# Designing a minibinder against a sigma-70 region 2 protein

The target is an RNA polymerase sigma-70 region 2 domain-containing protein from Terriglobia.

Target sequence: MNRFQNIDWTRLYKVLLVQATGILRRYRGPDTFDGGQDCEDVVAEVLKDFYRSPNGLGWKESKGKLETYLGTVVHNKLVDRLRRQQHVGGSVDDPDFSSPERKGAGTTAPERAKLSIKDALYSLVKGDSELQDLITAAELVEGGPNVNQELGQILDKTPRQVSKMKERLLAIDGVKELYAARQAAKSTKPRA

Starting binder: SEEEYGDKQLMIKVGTQRLKRYYPDPKLHEEAARELYRMVMEEGIDPEEAFQRLKARGEELQRQ

In silico complex, binder last:
């Protein structure tokens, strides 16, 4: 399959996962669908279906970038999953359908601490989808000297644009403190 | 075949990314990724089955 031999599947996965995460946040969807699947599972399924499809799910270069096309496929699958939950448990407008995180639902202390820091970051940048995507993409990269290029490939930004986005993010009150707390939690995760 | 090989490579690369949240320690994640490769390429285990086994192992390790 010559059209697939130069695809960077790892990058494509990360691109689609950032988009999937944004879609769920926009629709206030759950972290986990019924049956235990999450948006990582949906992205993996889309990539598998694309590769195994004789016609690549109908994609051709004339239809635009592969990332954009598969992003639409991911979007439609996520919306379908949200509709199925609505049919089983009620409408999307039903208060019981709202994201579990909104209730302050208790989790165990170690996992609650990590989720709390990430949720706080997203809350501090509420209304700025670019910075929300940056926060998501930053979790998907290794770091190092080429990190802005790596993030740019995921976010469709130049490294200079990524640098400016990082400056904007770090200028928000509380963000530096949350990243410092997150780093400390990663370095000092002992058990009793 | 060439198509079967490419399918396994895709599923290993994607599975490696999916395993990060179950192996947050980078050293353990690297070991899990090598095991995923071995299970699929050397033992012939279905890639999704191999991922699910490694996911379950990672969840158990995090409970310890």
């Amino acid at each position: 399959m010559n059209r697939f031999q130069n695809i960077d599947w790892t990058r494509l996965y990360k691109v689609l996962l950032v988009q999937a995460t944004g879609i769920l946040r926009r629709y206030r969807g759950p972290d986990t669908f019924d049956g235990g699947q999450d948006c990582e599972d949906v992205v993996a399924e889309v990539l598998k279906d694309f590769y195994r499809s004789p016609n690549g799910l109908g994609w051709k270069e004339s239809k635009g970038k592969l990332e954009t096309y598969l992003g639409t496929v991911v979007h439609n699958k996520l919306v379908d999953r949200l509709r199925r939950q609505q049919h089983v448990g009620g409408s999307v407008d039903d208060p019981d359908f709202s994201s579990p995180e909104r209730k302050g639902a208790g989790t165990t202390a170690p996992e609650r601490a990590k989720l709390s820091i990430k949720d706080a970051l997203y809350s501090l940048v509420k209304g700025d989808s670019e910075l929300q995507d940056l926060i998501t993409a930053a979790e998907l990269v290794e770091g190092g000297p080429n990190v802005n290029q790596e993030l740019g490939q995921i976010l469709d930004k130049t490294p200079r644009q990524v640098s400016k986005m990082k400056e904007r993010l770090l200028a928000i009150d509380g963000v530096k403190e949350l990243y410092a707390a997150r780093q400390a939690a990663k370095s000092t995760k002992p058990r009793a | 075949s060439e198509e079967e090989y490419g399918d396994k490579q895709l599923m290993i690369k994607v599975g490696t990314q999916r395993l990060k949240r179950y192996y947050p320690d980078p050293k353990l994640h690297e070991e899990a990724a090598r095991e995923l490769y071995r299970m699929v390429m050397e033992e012939g285990i279905d890639p999704e089955e191999a991922f699910q086994r490694l996911k379950a192992r990672g969840e158990e390790l995090q409970r310890q």

Every structure and binding change described here is a computer prediction, not a measurement.

## R21H and Q64Y

The binder's R21 forms salt bridges with target D38 and E40, while its Q64 grazes target R191. What do histidine and tyrosine do in their places?

Prediction: The pair is very harmful, and the model cannot place the binder reliably. Histidine is shorter than arginine and mostly neutral, so lost charge pairing is a plausible cause, though Q64Y may contribute.

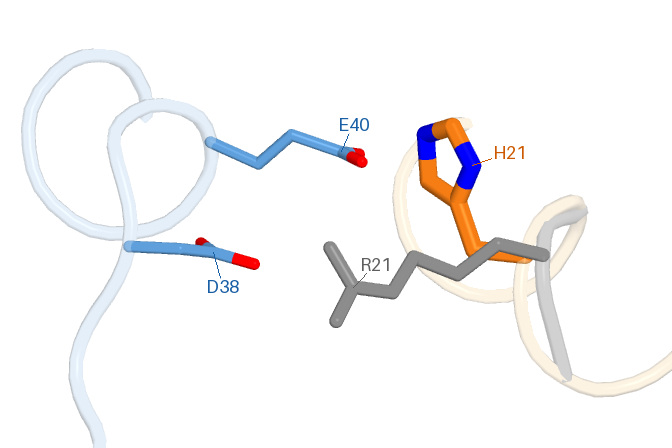
R21H on the earlier pose near target D38 and E40, with the old side chain gray, the new one orange and target residues blue. Here and below, any dashes link polar atoms that lie close in one sampled model; the discussion ignores those that don't recur across predictions.

## D7Q and R21A

Binder D7 rests against target Y51, shares a backbone hydrogen bond with it and pairs with target R52. How does the starting design fare with D7Q and R21A together?

Prediction: This variant is also very harmful, with no dependable pose. Both mutations remove a charge that has a partner on the target, and either loss could matter.

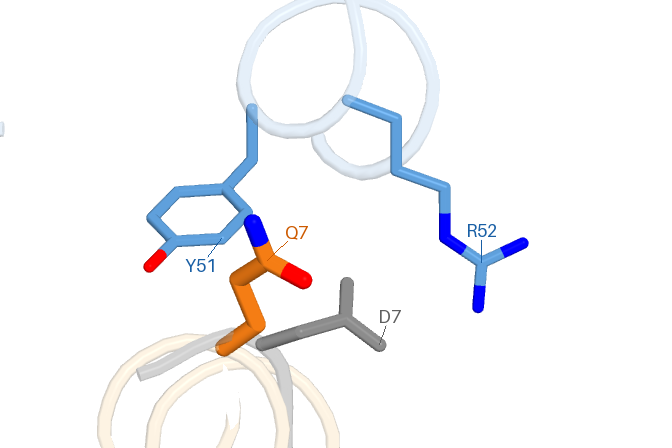
D7Q on the earlier pose, beside target Y51 and R52.

## L10K and R21I

Binder L10 lies against the rings of target W9 and Y51. What follows when it becomes lysine and R21 becomes isoleucine?

Prediction: Binding suffers badly, and placement is uncertain. The chemistry looks mismatched at both sites, with a charge facing aromatic rings and a hydrocarbon facing acids.

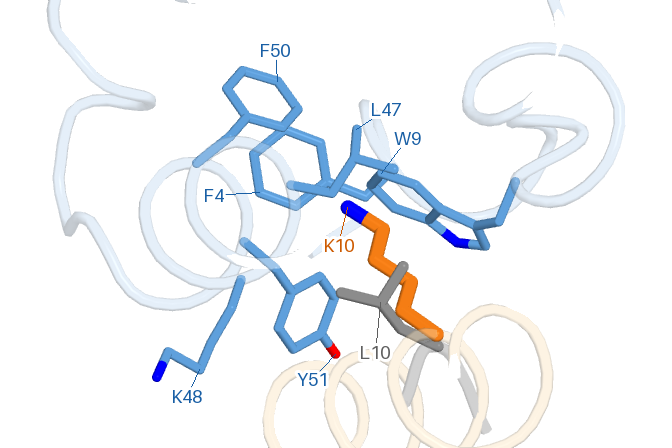
L10K on the earlier pose, among target residues including W9, L47 and Y51.

## G6A, R18F, R21K and Q64F

Binder R18 contacts target Y13 and A44 and forms a salt bridge with D41. Binder G6 and Q64 only skim the target, and R21 pairs with its acids. What comes of mutating all four?

Prediction: The combination is strongly harmful and yields no trustworthy pose. Lysine keeps the charge at position 21, but phenylalanine at 18 cannot pair with D41. No single mutation can be blamed.

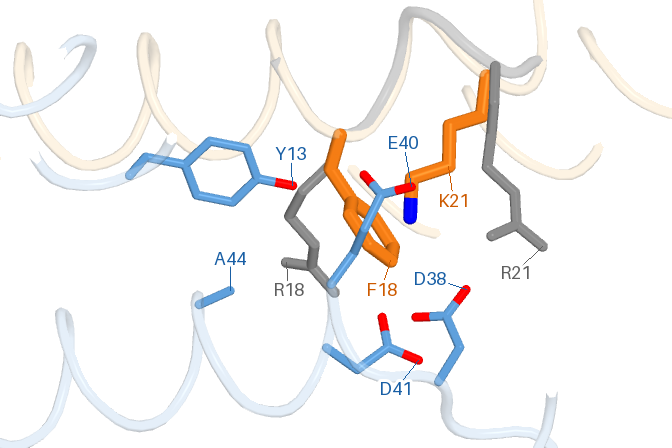
R18F and R21K on the earlier pose, with target Y13, D38, E40, D41 and A44.

## G6R and Q17L

Binder G6 brushes target Y51, and binder Q17 sits against target T10 and Y13. How do arginine at 6 and leucine at 17 affect the starting design?

Prediction: They are very harmful together, leaving the binding position unresolved. Neither original residue makes a salt bridge, and the contacts offer no clear explanation.

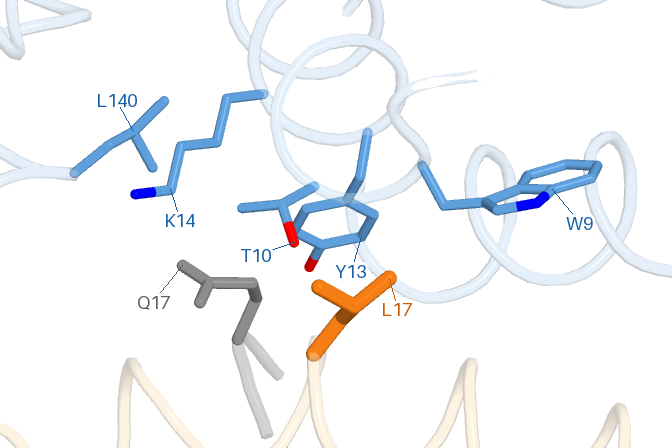
Q17L near target T10, Y13 and K14.

## L10A and R18V

Binder L10 meets target W9 and Y51, while R18 reaches Y13, A44 and D41. What happens when both side chains shrink?

Prediction: The effect is severely harmful, with no reliable complex. The smaller residues probably cover less of the target, and valine cannot form the salt bridge to D41.

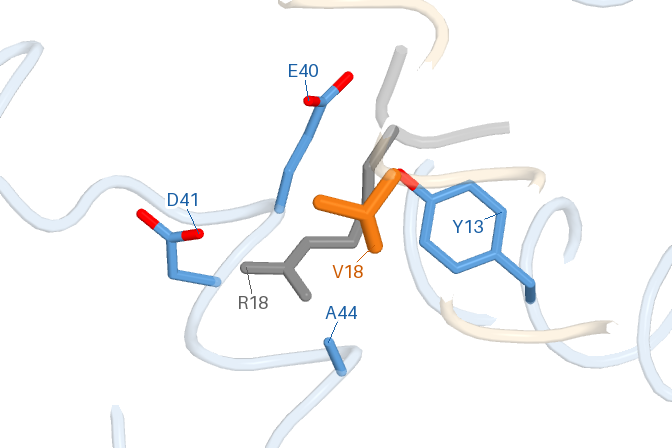
R18V beside target Y13, E40, D41 and A44.

## L10D and P24D

Binder P24 lies in a loop with no lasting target contact, whereas L10 touches target W9 and Y51. What does aspartate at both positions do?

Prediction: Again the result is very harmful and the pose uncertain. Burying a carboxylate against aromatic rings is the likelier problem, although the loop mutation is not tested separately.

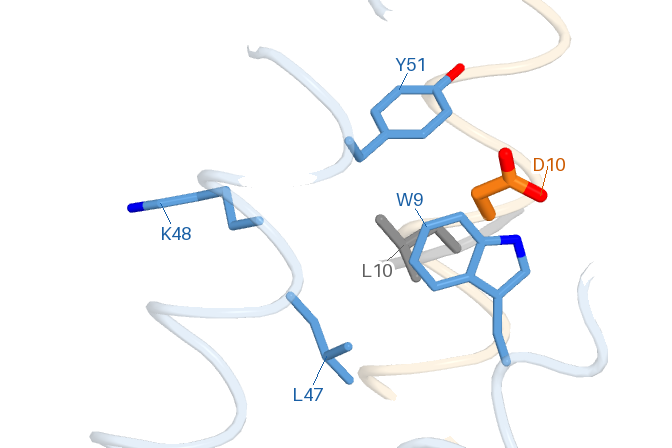
L10D among target W9, L47, K48 and Y51.

## D7S and Q17H

Binder D7 engages target Y51 and R52, and Q17 contacts target T10 and Y13. How do serine and histidine compare?

Prediction: They prove strongly harmful, and no convincing pose emerges. Serine offers neither a charge for R52 nor much surface for Y51, which may explain part of the loss.

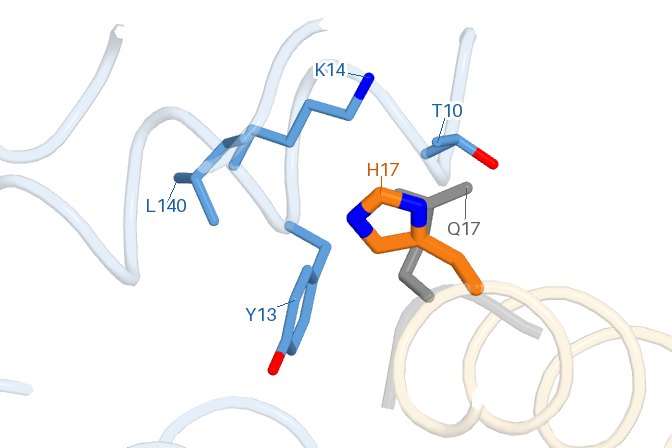
Q17H near target T10, Y13, K14 and L140.

## K13Y and V14I

Binder K13 just reaches target T10, and binder V14 nestles against target Y13 and A44. What is the effect of tyrosine and isoleucine here?

Prediction: The pair is very harmful, with no settled placement. Crowding is possible, but the contacts do not establish it. The starting design remains the running best.

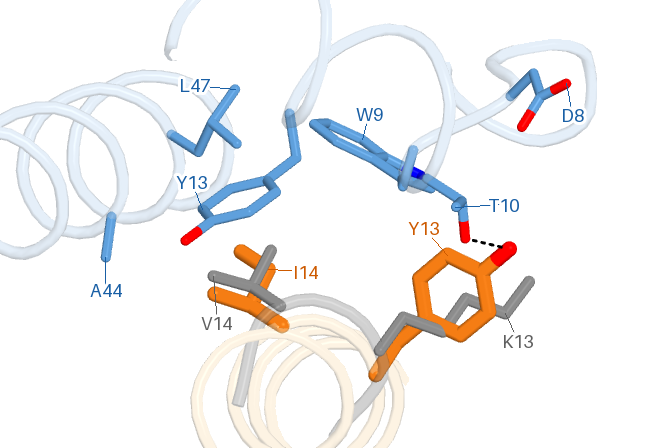
V14I and K13Y, with target residues including W9, T10, Y13 and A44.

## Q17L and Y22R

Binder Q17 leans on target T10 and Y13, while binder Y22 has no consistent partner. What happens when Q17L is combined with Y22R?

Prediction: This variant is helpful and becomes the running best. Binder L17 keeps the contacts with T10 and Y13, and R22 forms salt bridges with target D38 and E40. Another positive charge at this acidic patch is a likely benefit, though neither mutation is isolated.

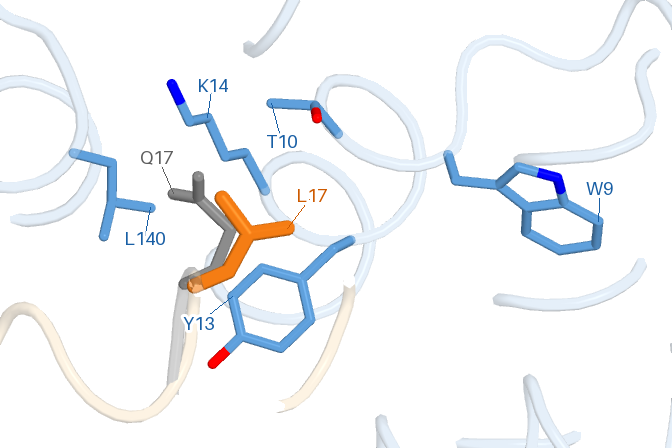
Q17L against target T10 and Y13, with W9, K14 and L140 also drawn.

## R21M and K55D

In the running best, binder R21 pairs with target D38 and E40, and K55 lightly touches target G36 and D41. What do methionine at 21 and aspartate at 55 bring?

Prediction: They are very harmful, and the pose becomes unreliable. Removing two positive charges and adding a negative one probably works against the acidic patch, even with R22 present.

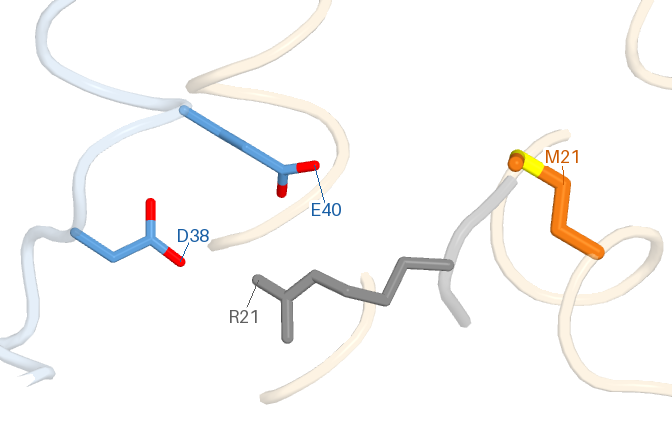
R21M on the earlier pose, near target D38 and E40.

## G6R and P26K

Binder G6 grazes target Y51, and P26, in the binder's second helix, makes no regular contact. How does the running best respond to arginine and lysine there?

Prediction: The pair is helpful, and both mutations carry forward. R6 still only grazes Y51, but K26 forms a salt bridge with target E142, a plausible source of the gain. Binder K20 now packs against target L140, while binder R21 gives up D38, contacts E139 and nears the like-charged K118.

G6R and Q17L, harmful together in the starting design, now coexist in the running best, so their effect evidently depends on the surrounding sequence.

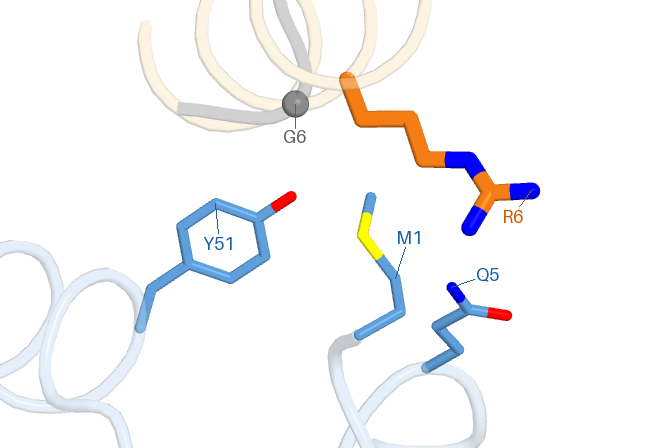
G6R with target M1, Q5 and Y51.

## M11Q and M41I

Binder M11 lies against target K48, and binder M41 has no steady contact with the target. What results from glutamine at 11 and isoleucine at 41?

Prediction: The variant is helpful and takes over as the running best. Q11 still touches K48, I41 gains no partner, and binder K20 loses its packing against L140. These contacts do not explain the improvement.

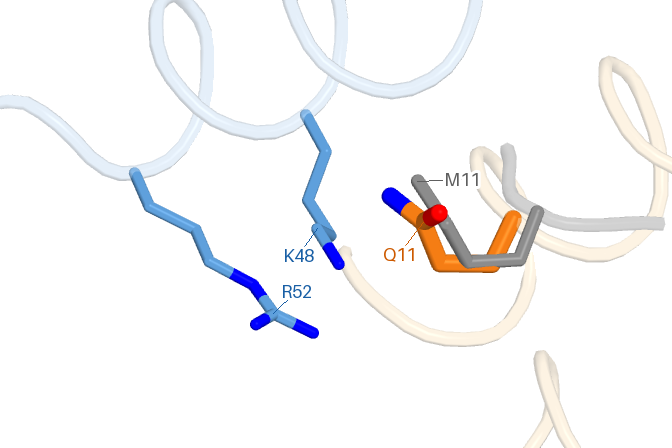
M11Q beside target K48 and R52.

## D7Y, L10F, K13L and F51Y

Binder D7 contacts target Y51 and pairs with R52, and L10 touches target W9 and Y51. Binder K13 skims target W9 and T10, and F51 skims D41. How do these four mutations fare together?

Prediction: The set is helpful and gives a new running best. Y7 lies against target Y51 and R52, F10 reaches W9, L47, K48 and Y51, and L13 packs against W9. The binder's own Y51 only brushes target E40 and D41. Binder R18 adds contact with E40 and nears the positive K48, R21 meets target L17, and V14 loses Y13.

Fuller coverage of the aromatic patch probably outweighs the lost R52 salt bridge, but the credit belongs to the set.

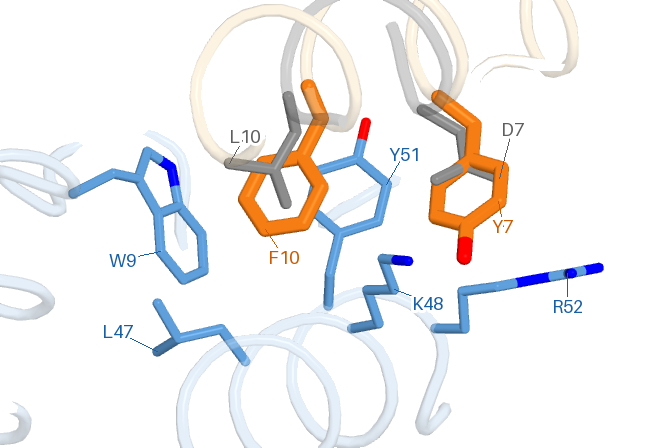
L10F and D7Y with target W9, L47, K48, Y51 and R52.

## F10N and Q11E

Binder F10 sits among target W9, L47, K48 and Y51, while Q11 now barely reaches K48. What do asparagine and glutamate do here?

Prediction: They are very harmful. The binder shifts, with N10 touching target K166 and E11 forming a salt bridge to it. Binder L13, V14 and R18 lose their packing against W9, A44 and E40, respectively. Removing the phenylalanine probably releases a hydrophobic anchor, though Q11E may share the blame.

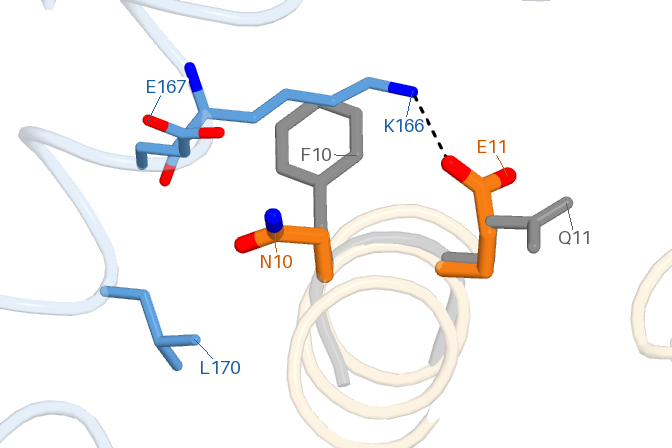
F10N and Q11E, with the old binder laid onto the new pose, near target K166, E167 and L170.

## The resulting design

The best design overall carries G6R, D7Y, L10F, M11Q, K13L, Q17L, Y22R, P26K, M41I and F51Y. It is predicted to bind far better than the start, with a confidently modelled interface.

Final binder: SEEEYRYKQFQILVGTLRLKRRYPDKKLHEEAARELYRMVIEEGIDPEEAYQRLKARGEELQRQ

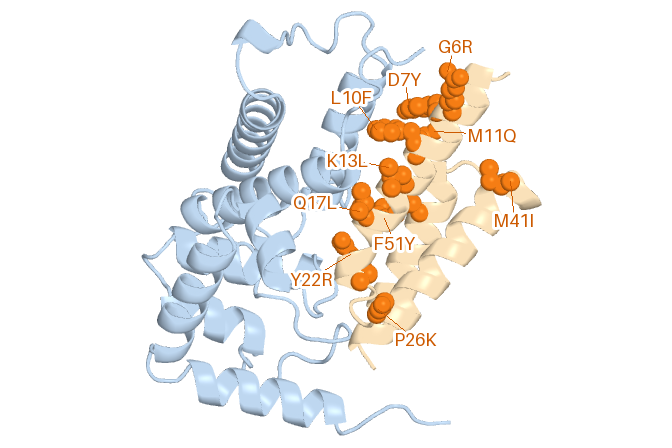
The final complex, with the target pale blue, the binder pale orange and side chains that differ from the start as orange spheres.

## What this target wants

The predictions favor a first helix with a hydrophobic face. Binder Y7, F10 and L13 cover the target patch around W9, L47 and Y51, V14 meets A44, and L17 rests on T10 and Y13. Position 10 appears to need a large nonpolar side chain.

They also favor long, positive side chains facing the target's acids. Binder R18 pairs with D41, R21 with E40 and E139, R22 with D38 and E40, and K55 with D38 and D41. Binder K20 and K26 meet E142, while binder E48 supplies a negative partner for target K48.

The predictions argue against small, polar or charged residues at position 10, against replacing R18 or R21, and against an acid at 55. Every variant changes several residues, so these preferences are inferred from combinations and may shift with the rest of the sequence.